The target was a bacterial peptidoglycan-binding domain-containing protein, with the sequence: AQAPHPKAEPVSLNGAAKPASRDLIAKIQQGLINIAYADVKVDGVAGQQTRNAIRAFEKHYRLPETGEPSEAVLKKLKSIGAL

The starting antibody Fv, numbered sequentially along each chain, was: VH: DVQLQESGPSLVKPSQTLSLTCSVTGDSITDDTVSWIRKFPGNRLEYMGYVNFGGSTGYNPSLKSRISITRDTSKNQYYLDLNSVTTEDTATYYCANLQTLYWGQGTLVTVSA VL: DIVLTQSPATLSVTPGNSVSLSCRASQSILNALHWYQQKSHESPRLLIKAASTLMSGIPSRFSGSGSGTDFTLSINSVETEDFGMYFCQQTITLLRTFGGGTKLEIK

In silico complex, binder last:
Amino acid sequence: AQAPHPKAEPVSLNGAAKPASRDLIAKIQQGLINIAYADVKVDGVAGQQTRNAIRAFEKHYRLPETGEPSEAVLKKLKSIGAL
Amino acid sequence: DVQLQESGPSLVKPSQTLSLTCSVTGDSITDDTVSWIRKFPGNRLEYMGYVNFGGSTGYNPSLKSRISITRDTSKNQYYLDLNSVTTEDTATYYCANLQTLYWGQGTLVTVSA
Amino acid sequence: DIVLTQSPATLSVTPGNSVSLSCRASQSILNALHWYQQKSHESPRLLIKAASTLMSGIPSRFSGSGSGTDFTLSINSVETEDFGMYFCQQTITLLRTFGGGTKLEIK
């Protein structure tokens, strides 16, 4: 079996990364719906469907595939006209 | 700029399949998300469905058994098939990009014996 | 389904006067409400995105307001080119829905 190559940056495990605000999550959810990426509620809660949709979005636009709602995801959604 | 243009027959007989093509051109067509919308006589708009850049589709439940939306990304073309049409399907059909502000010109399809 | 109810169905106005068009949603759609203009023999044109964002190229006499369930499109000093149909659309769900439209016509 092949060993993993250099470890990825941990996502929120050791960090003091602030939880995304409800408003930020809701805006991201709306943007993803506007481009038909996700069938999620715009409720400001980053459940697994929201995280999966974010990861797919990040992959498509060649962003780091974190799956986490972030200002970077929001900025990208705005730049492509989803918001 | 992204431009969308609908094409296909203007007259279809009842019980046949209505097939339309949306051709997309322009500098920013890497976001392959297309909706189909129709406008009935009397100015009612109905959202029919979409295909997103990953190829996933969603359909209006009122059309689910009759509608198919597909694409050929190598040609930047998106297709609408609506089976078993009746005169109630007479409408102007539009394709539109989900993210942007651009609708196509629309194409009138009359369903008549 | 989310139902959008537009009122009035027809609005007659003398050019130069101001008008307001209403769109009411059957449940909260936050600010996911968009306004389109459609003139005779033309495609719909997006005027206002997300309740209040005026789209590039749309005259500043157009504005949008509201959130939740009650939304308004305002046209300050209507011009002859403004006559036509106006539709609202919600996008909070993947099944987008449209209002029934308001016809703006010359008085």
């Amino acid at each position: 079996a092949q060993a993993p190559h250099p470890k990825a940056e941990p996502v929120s495990l050791n960090g003091a990364a602030k939880p995304a605000s409800r408003d930020l999550i809701a805006k991201i959810q709306q943007g993803l719906i506007n481009i038909a990426y996700a069938d999620v509620k715009v409720d400001g809660v980053a459940g697994q469907q929201t995280r999966n949709a974010i990861r797919a979005f990040e992959k498509h636009y060649r962003l780091p595939e974190t799956g986490e709602p972030s200002e970077a995801v929001l900025k990208k959604l705005k730049s492509i006209g989803a918001l | 700029d992204v431009q969308l243009q609908e094409s296909g027959p203007s007259l279809v007989k009842p019980s046949q399949t209505l097939s339309l093509t949306c051709s997309v051109t322009g500098d920013s067509i890497t976001d392959d998300t297309v909706s189909w919308i129709r406008k009935f006589p009397g100015n009612r708009l109905e959202y029919m469905g979409y295909v997103n850049f990953g190829g996933s589709t969603g359909y209006n439940p009122s059309l689910k058994s009759r509608i198919s939306i597909t694409r050929d990304t190598s040609k930047n073309q998106y297709y609408l098939d609506l089976n078993s049409v009746t005169t109630e399907d007479t409408a102007t059909y539009y394709c539109a990009n989900l993210q942007t502000l651009y609708w196509g010109q629309g194409t009138l399809v009359t369903v008549s014996a | 389904d989310i139902v959008l109810t537009q009122s009035p169905a027809t609005l007659s106005v003398t050019p130069g006067n101001s008008v307001s068009l209403s769109c009411r949603a059957s449940q909260s759609i936050l600010n996911a409400l968009h306004w389109y203009q459609q003139k005779s023999h033309e495609s719909p044109r997006l005027l206002i995105k997300a309740a209040s964002t005026l789209m590039s190229g749309i005259p500043s006499r157009f504005s949008g307001s509201g959130s939740g369930t009650d939304f308004t499109l305002s046209i300050n000093s209507v011009e002859t080119e403004d006559f036509g149909m106006y539709f609202c659309q919600q996008t909070i769900t993947l099944l987008r829905t449209f209002g029934g439209g308001t016809k703006l016509e010359i008085k």

All structures and effects on binding described here were computed, and none has been tested by experiment.

The first trial changed L to H at position 94 of VL, in CDR-L3, where the leucine lay against target I33, A36 and D39. Predicted binding was reduced, and the starting design remained the parent sequence. The variant could not be placed on the target with confidence, so any explanation is tentative, but a rigid, polar ring may have fitted poorly beside the aliphatic I33 and A36.

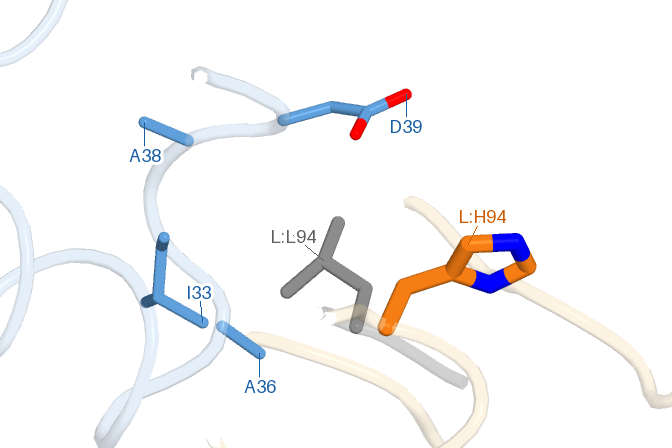
L to H at VL position 94, overlaid on the parent's pose near target I33, A36, A38 and D39, with the old side chain gray, the new one orange and target residues blue. Here and below, any dashes link polar atoms that lie close in one sampled model; some don't hold up in repeat predictions, and the text doesn't count them.

In CDR-H2, VH F53 rested on target Y37 and H60, and the next substitution was F to P at position 53. This variant outperformed in silico and became the parent sequence. Proline kept both contacts, and VH T33 now packed against target I35. Meanwhile VH N52 and L98 stopped packing on target A36, and VL K49 lost its hydrogen bond to the target G81 backbone. Proline's compact ring may have supplied enough nonpolar surface while stiffening the loop.

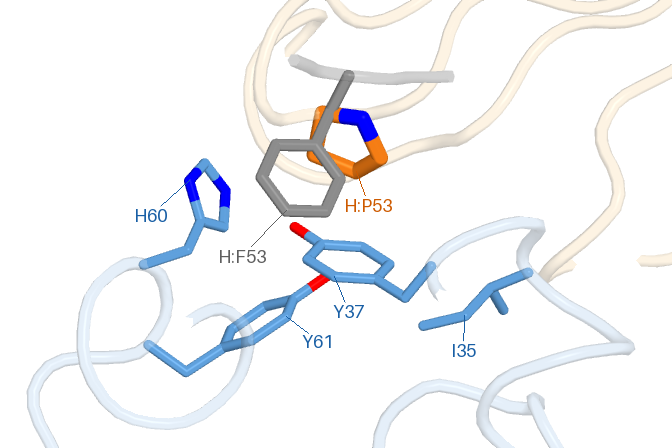
F to P at VH position 53, with target I35, Y37, H60 and Y61.

Next came N to T at position 31 of VL, a CDR-L1 residue with no persistent target contact. Predicted binding improved, and the substitution was carried forward. The threonine made no steady contact either, although VH Q99 gained a hydrogen bond to the target I80 backbone. The effect was presumably indirect, as the local contacts did not explain it.

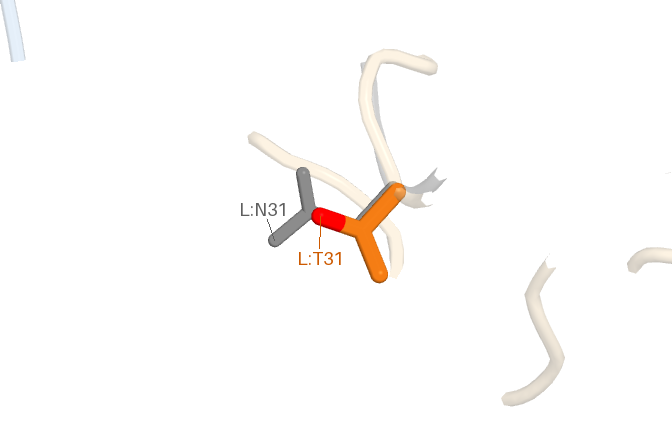
N to T at VL position 31, with no target residue near enough to be shown.

The following trial returned to VL with L to T at position 94. In the current parent sequence, this leucine contacted target I33, A36, A38 and D39. The variant ranked higher and was adopted. Threonine gave up A38 but held the rest. Together with the histidine result, this suggested a snug site suited to a short side chain, with threonine offering a methyl group for packing and a hydroxyl compatible with the nearby aspartate.

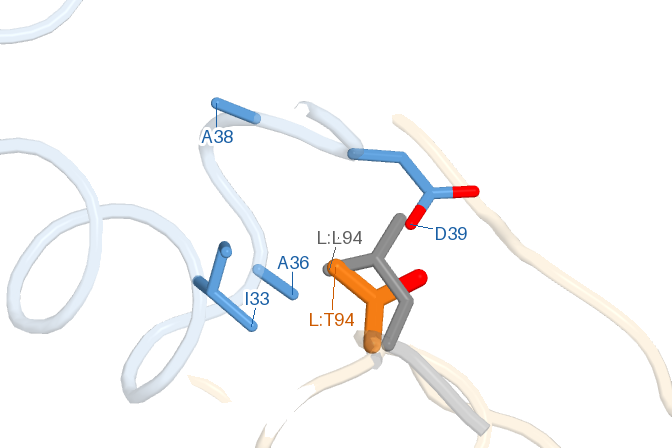
L to T at VL position 94, beside target I33, A36, A38 and D39.

VH Y50, in CDR-H2, leaned on target A36. Changing Y to G at position 50 was predicted to weaken binding, so the tyrosine stayed. Glycine made no lasting contact. VL T94 also lost target A36, VH P53 lost target H60, and VL K49 lost a hydrogen bond it had by then formed to the target L83 backbone. New contacts from VH D31 to target Y61 and I80 did not compensate. The aromatic ring probably formed a wall of the pocket around A36.

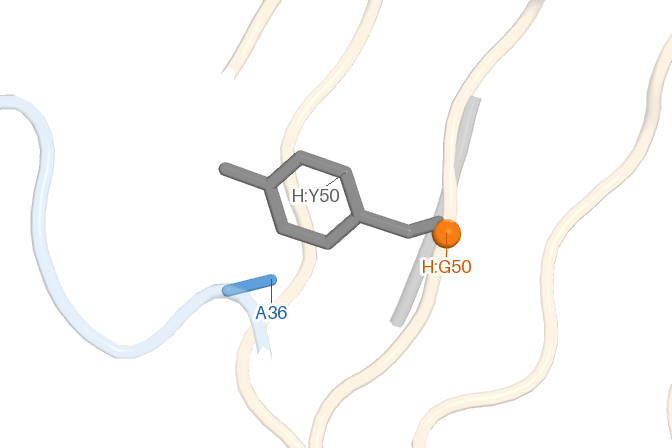
Y to G at VH position 50, next to target A36.

In CDR-H1, the substitution D to T at position 31 of VH replaced an aspartate that lay against target H60. Predicted binding was essentially unchanged, and the aspartate was retained. Threonine only grazed target Y61, while VH N52 regained packing on target A36 and the VH G54 backbone hydrogen-bonded to target Y37. These gains may have offset the loss, or the original contact may have contributed little.

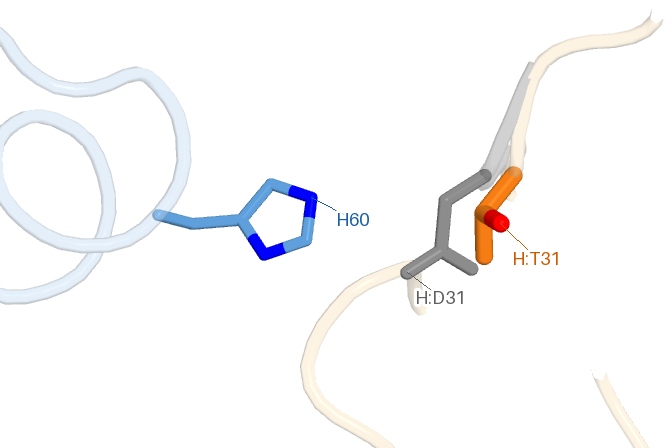
D to T at VH position 31, near target H60.

Nearby, VH T33 both packed against target I35 and hydrogen-bonded to its backbone. With T to D at position 33, predicted binding was much weaker, and the variant was dropped. Aspartate made no steady contact and the pose shifted, separating VH P53 from target H60 and VL K49 from target L83. Threonine's hydroxyl and methyl seemed to match the backbone and side chain of I35, whereas a carboxylate would be costly to bury against a hydrophobic residue.

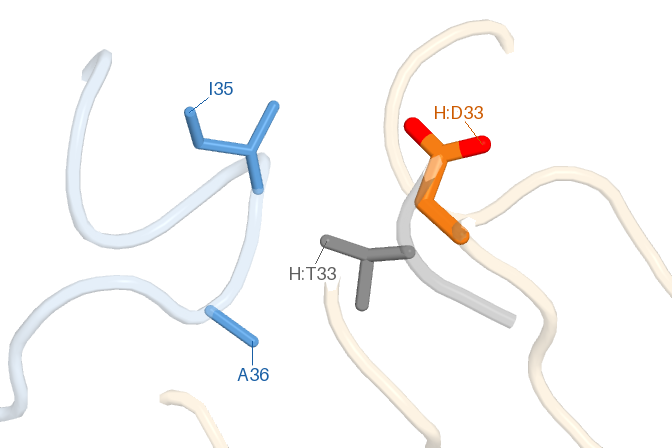
T to D at VH position 33, with target I35 and A36.

VH N52, in CDR-H2, hydrogen-bonded to the backbone of target A36. The substitution N to G at position 52 ranked far lower and was not kept. Glycine had no stable hold on the target, the pose moved, and VL R96 lost its hydrogen bond to the target I33 backbone. Since the disruption reached the other chain, the asparagine amide probably helped position the whole Fv, though added loop flexibility could also have contributed.

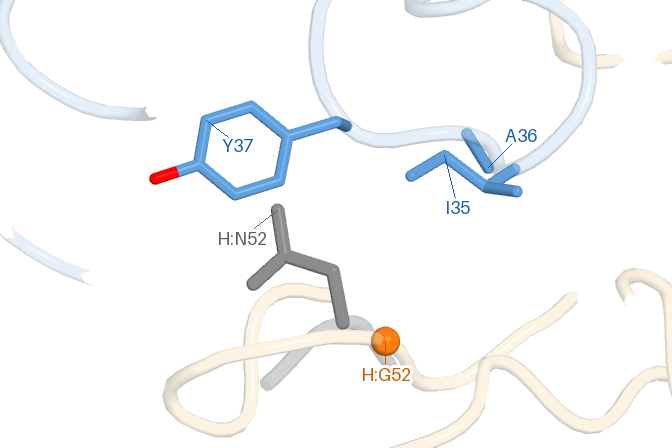
N to G at VH position 52, with target I35, A36 and Y37.

Another trial made the change T to Y at position 94 of VL, where threonine contacted target I33, A36 and D39. It underperformed in silico, leaving the threonine in place. Tyrosine reached only D39. Both ring-bearing residues tried here had thus fared worse than their parents, consistent with too little room beside I33 and A36.

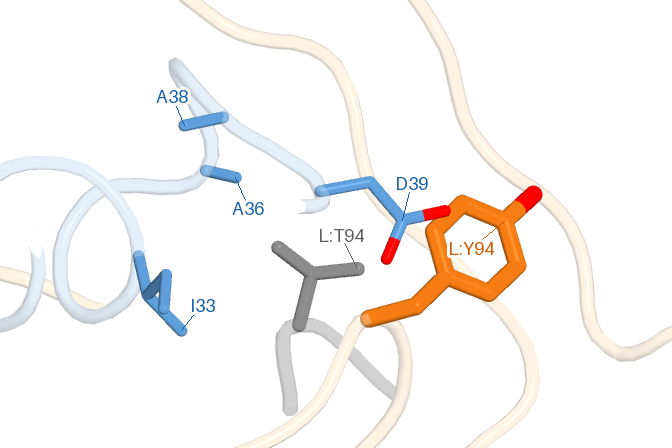
T to Y at VL position 94, beside target I33, A36, A38 and D39.

Back in VH, P to D at position 53 replaced the proline that sat against target Y37 and H60. Predicted binding was weaker, and proline was retained. Yet aspartate packed against and hydrogen-bonded to target Y37 and Y61, and its backbone bonded to target H60. VH N52 also regained packing on target A36, while VH T33 lost its packing on target I35. The new bonds may not have repaid the cost of desolvating a charge and giving up proline's rigidity.

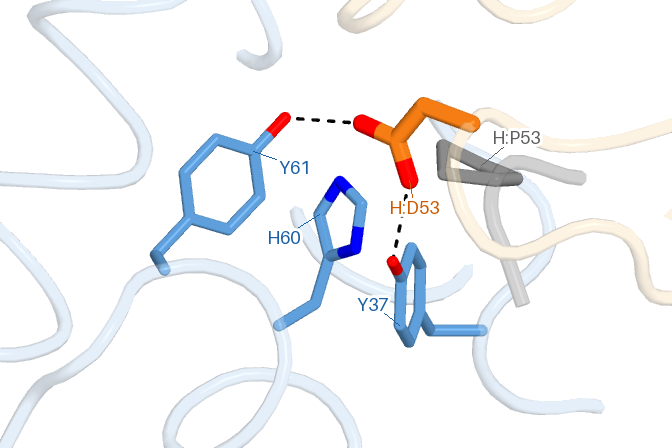
P to D at VH position 53, among target Y37, H60 and Y61.

One trial combined N to Y at position 52 of VH with I to H at position 92 of VL. The asparagine had bonded to the target A36 backbone, and the isoleucine, in CDR-L3, had packed against target V42. Predicted binding was greatly reduced, and neither substitution was kept. No reliable pose emerged. Losing the asparagine was plausibly costly, as with glycine, but the two effects could not be separated.

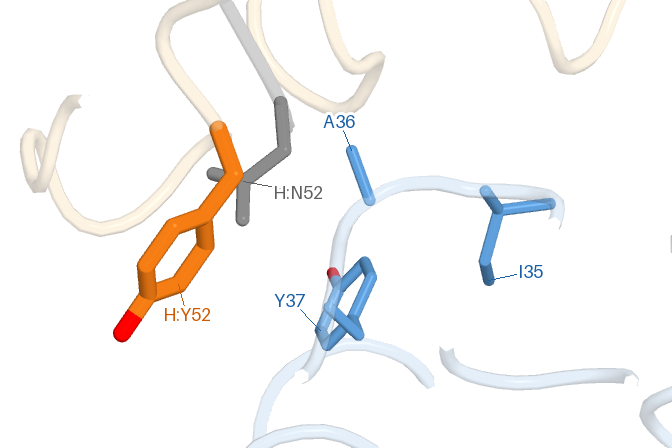
N to Y at VH position 52, with target I35, A36 and Y37.

Target V42 was also contacted by VL L30, in CDR-L1. After the substitution L to I at position 30, the design ranked about the same, and the parent sequence stood. Isoleucine preserved the contact, suggesting that this spot accepted aliphatic side chains of similar size regardless of branching.

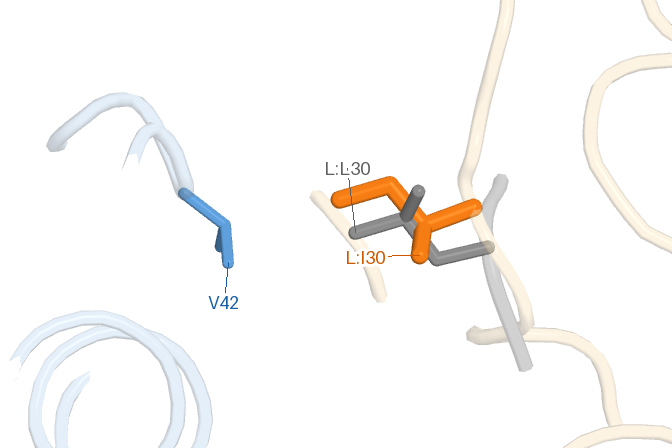
L to I at VL position 30, next to target V42.

In CDR-L3, T to V at position 93 of VL altered a residue that only brushed target I33 and D39. Predicted binding was effectively unchanged, so threonine remained. Valine touched the same residues just as lightly, and a new hydrogen bond from VL T94 to target D39 brought no evident benefit. The hydroxyl at position 93 appeared dispensable.

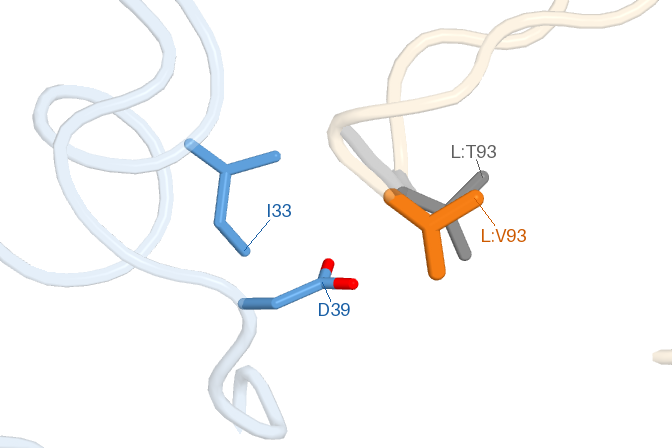
T to V at VL position 93, near target I33 and D39.

The next trial paired G to I at position 54 of VH with T to V at position 91 of VL. The glycine, in CDR-H2, had made glancing contact with target Y37, and the threonine, in CDR-L3, had hydrogen-bonded through its backbone to target Q30. Together they were predicted to strengthen binding, and both entered the parent sequence. Isoleucine lightly touched target Y37, A56 and H60, while valine kept the Q30 bond, which needed no particular side chain. Extra nonpolar surface may have helped, but neither substitution was tested alone.

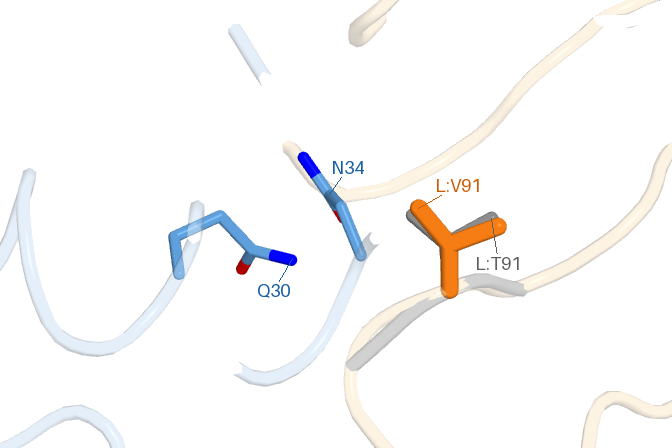
T to V at VL position 91, with target Q30 and N34.

VH L98, in CDR-H3, by now made only marginal contact with target N34. Changing L to Y at position 98 gave much weaker predicted binding, and the leucine was kept. Tyrosine packed against target N34, I35 and A36 and hydrogen-bonded to the target I33 backbone. However, VL R96 lost its own bond to that backbone and its packing on N34, and VL T94 lost A36. The larger ring probably displaced interactions worth more than those it added.

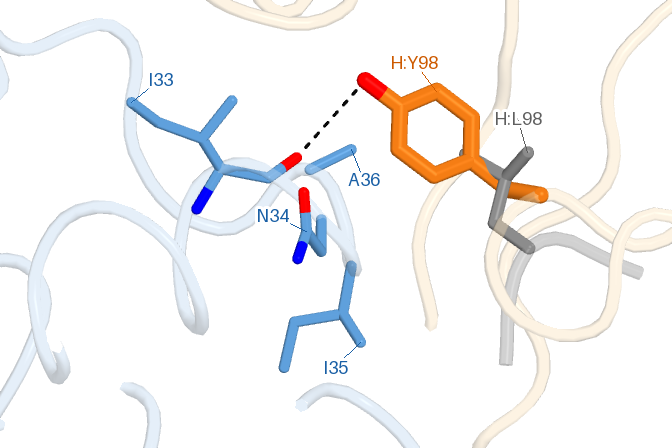
L to Y at VH position 98, with target I33, N34, I35 and A36.

The best design carried P53 and I54 in VH and T31, V91 and T94 in VL. It ranked far higher than the starting design, and its interface was modeled with confidence.

Its sequence was: VH: DVQLQESGPSLVKPSQTLSLTCSVTGDSITDDTVSWIRKFPGNRLEYMGYVNPIGSTGYNPSLKSRISITRDTSKNQYYLDLNSVTTEDTATYYCANLQTLYWGQGTLVTVSA VL: DIVLTQSPATLSVTPGNSVSLSCRASQSILTALHWYQQKSHESPRLLIKAASTLMSGIPSRFSGSGSGTDFTLSINSVETEDFGMYFCQQVITTLRTFGGGTKLEIK

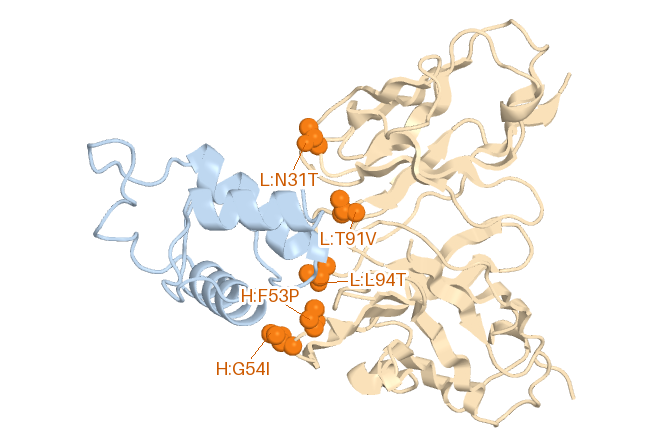
The final complex, with the target pale blue, the binder pale orange and side chains that differ from the start as orange spheres.

Overall, the predictions favored a binder that gripped target I33 to A36, where a helix runs into a loop, through backbone hydrogen bonds surrounded by close packing. VH T33 bonded to I35, VH N52 to A36, and VL R96 to I33 and N34, while VH Q99 packed against I35. Target A36 was best enclosed by an aromatic ring at VH 50 and a short side chain at VL 94. Target Y37 and H60 favored a compact, nonpolar proline at VH 53, and target V42 was met by aliphatic residues at VL 30 and 92. Hydrogen bonds from the VL 91 backbone to target Q30 and from VL K49 to the target L83 backbone completed the interface, though their value was never isolated.

The predictions tolerated modest changes at VH 31, VL 30 and VL 93. They disfavored glycine at VH 50 or 52, aspartate at VH 33 or 53, and bulky rings at VL 94 or VH 98, even where the new side chain made additional contacts of its own.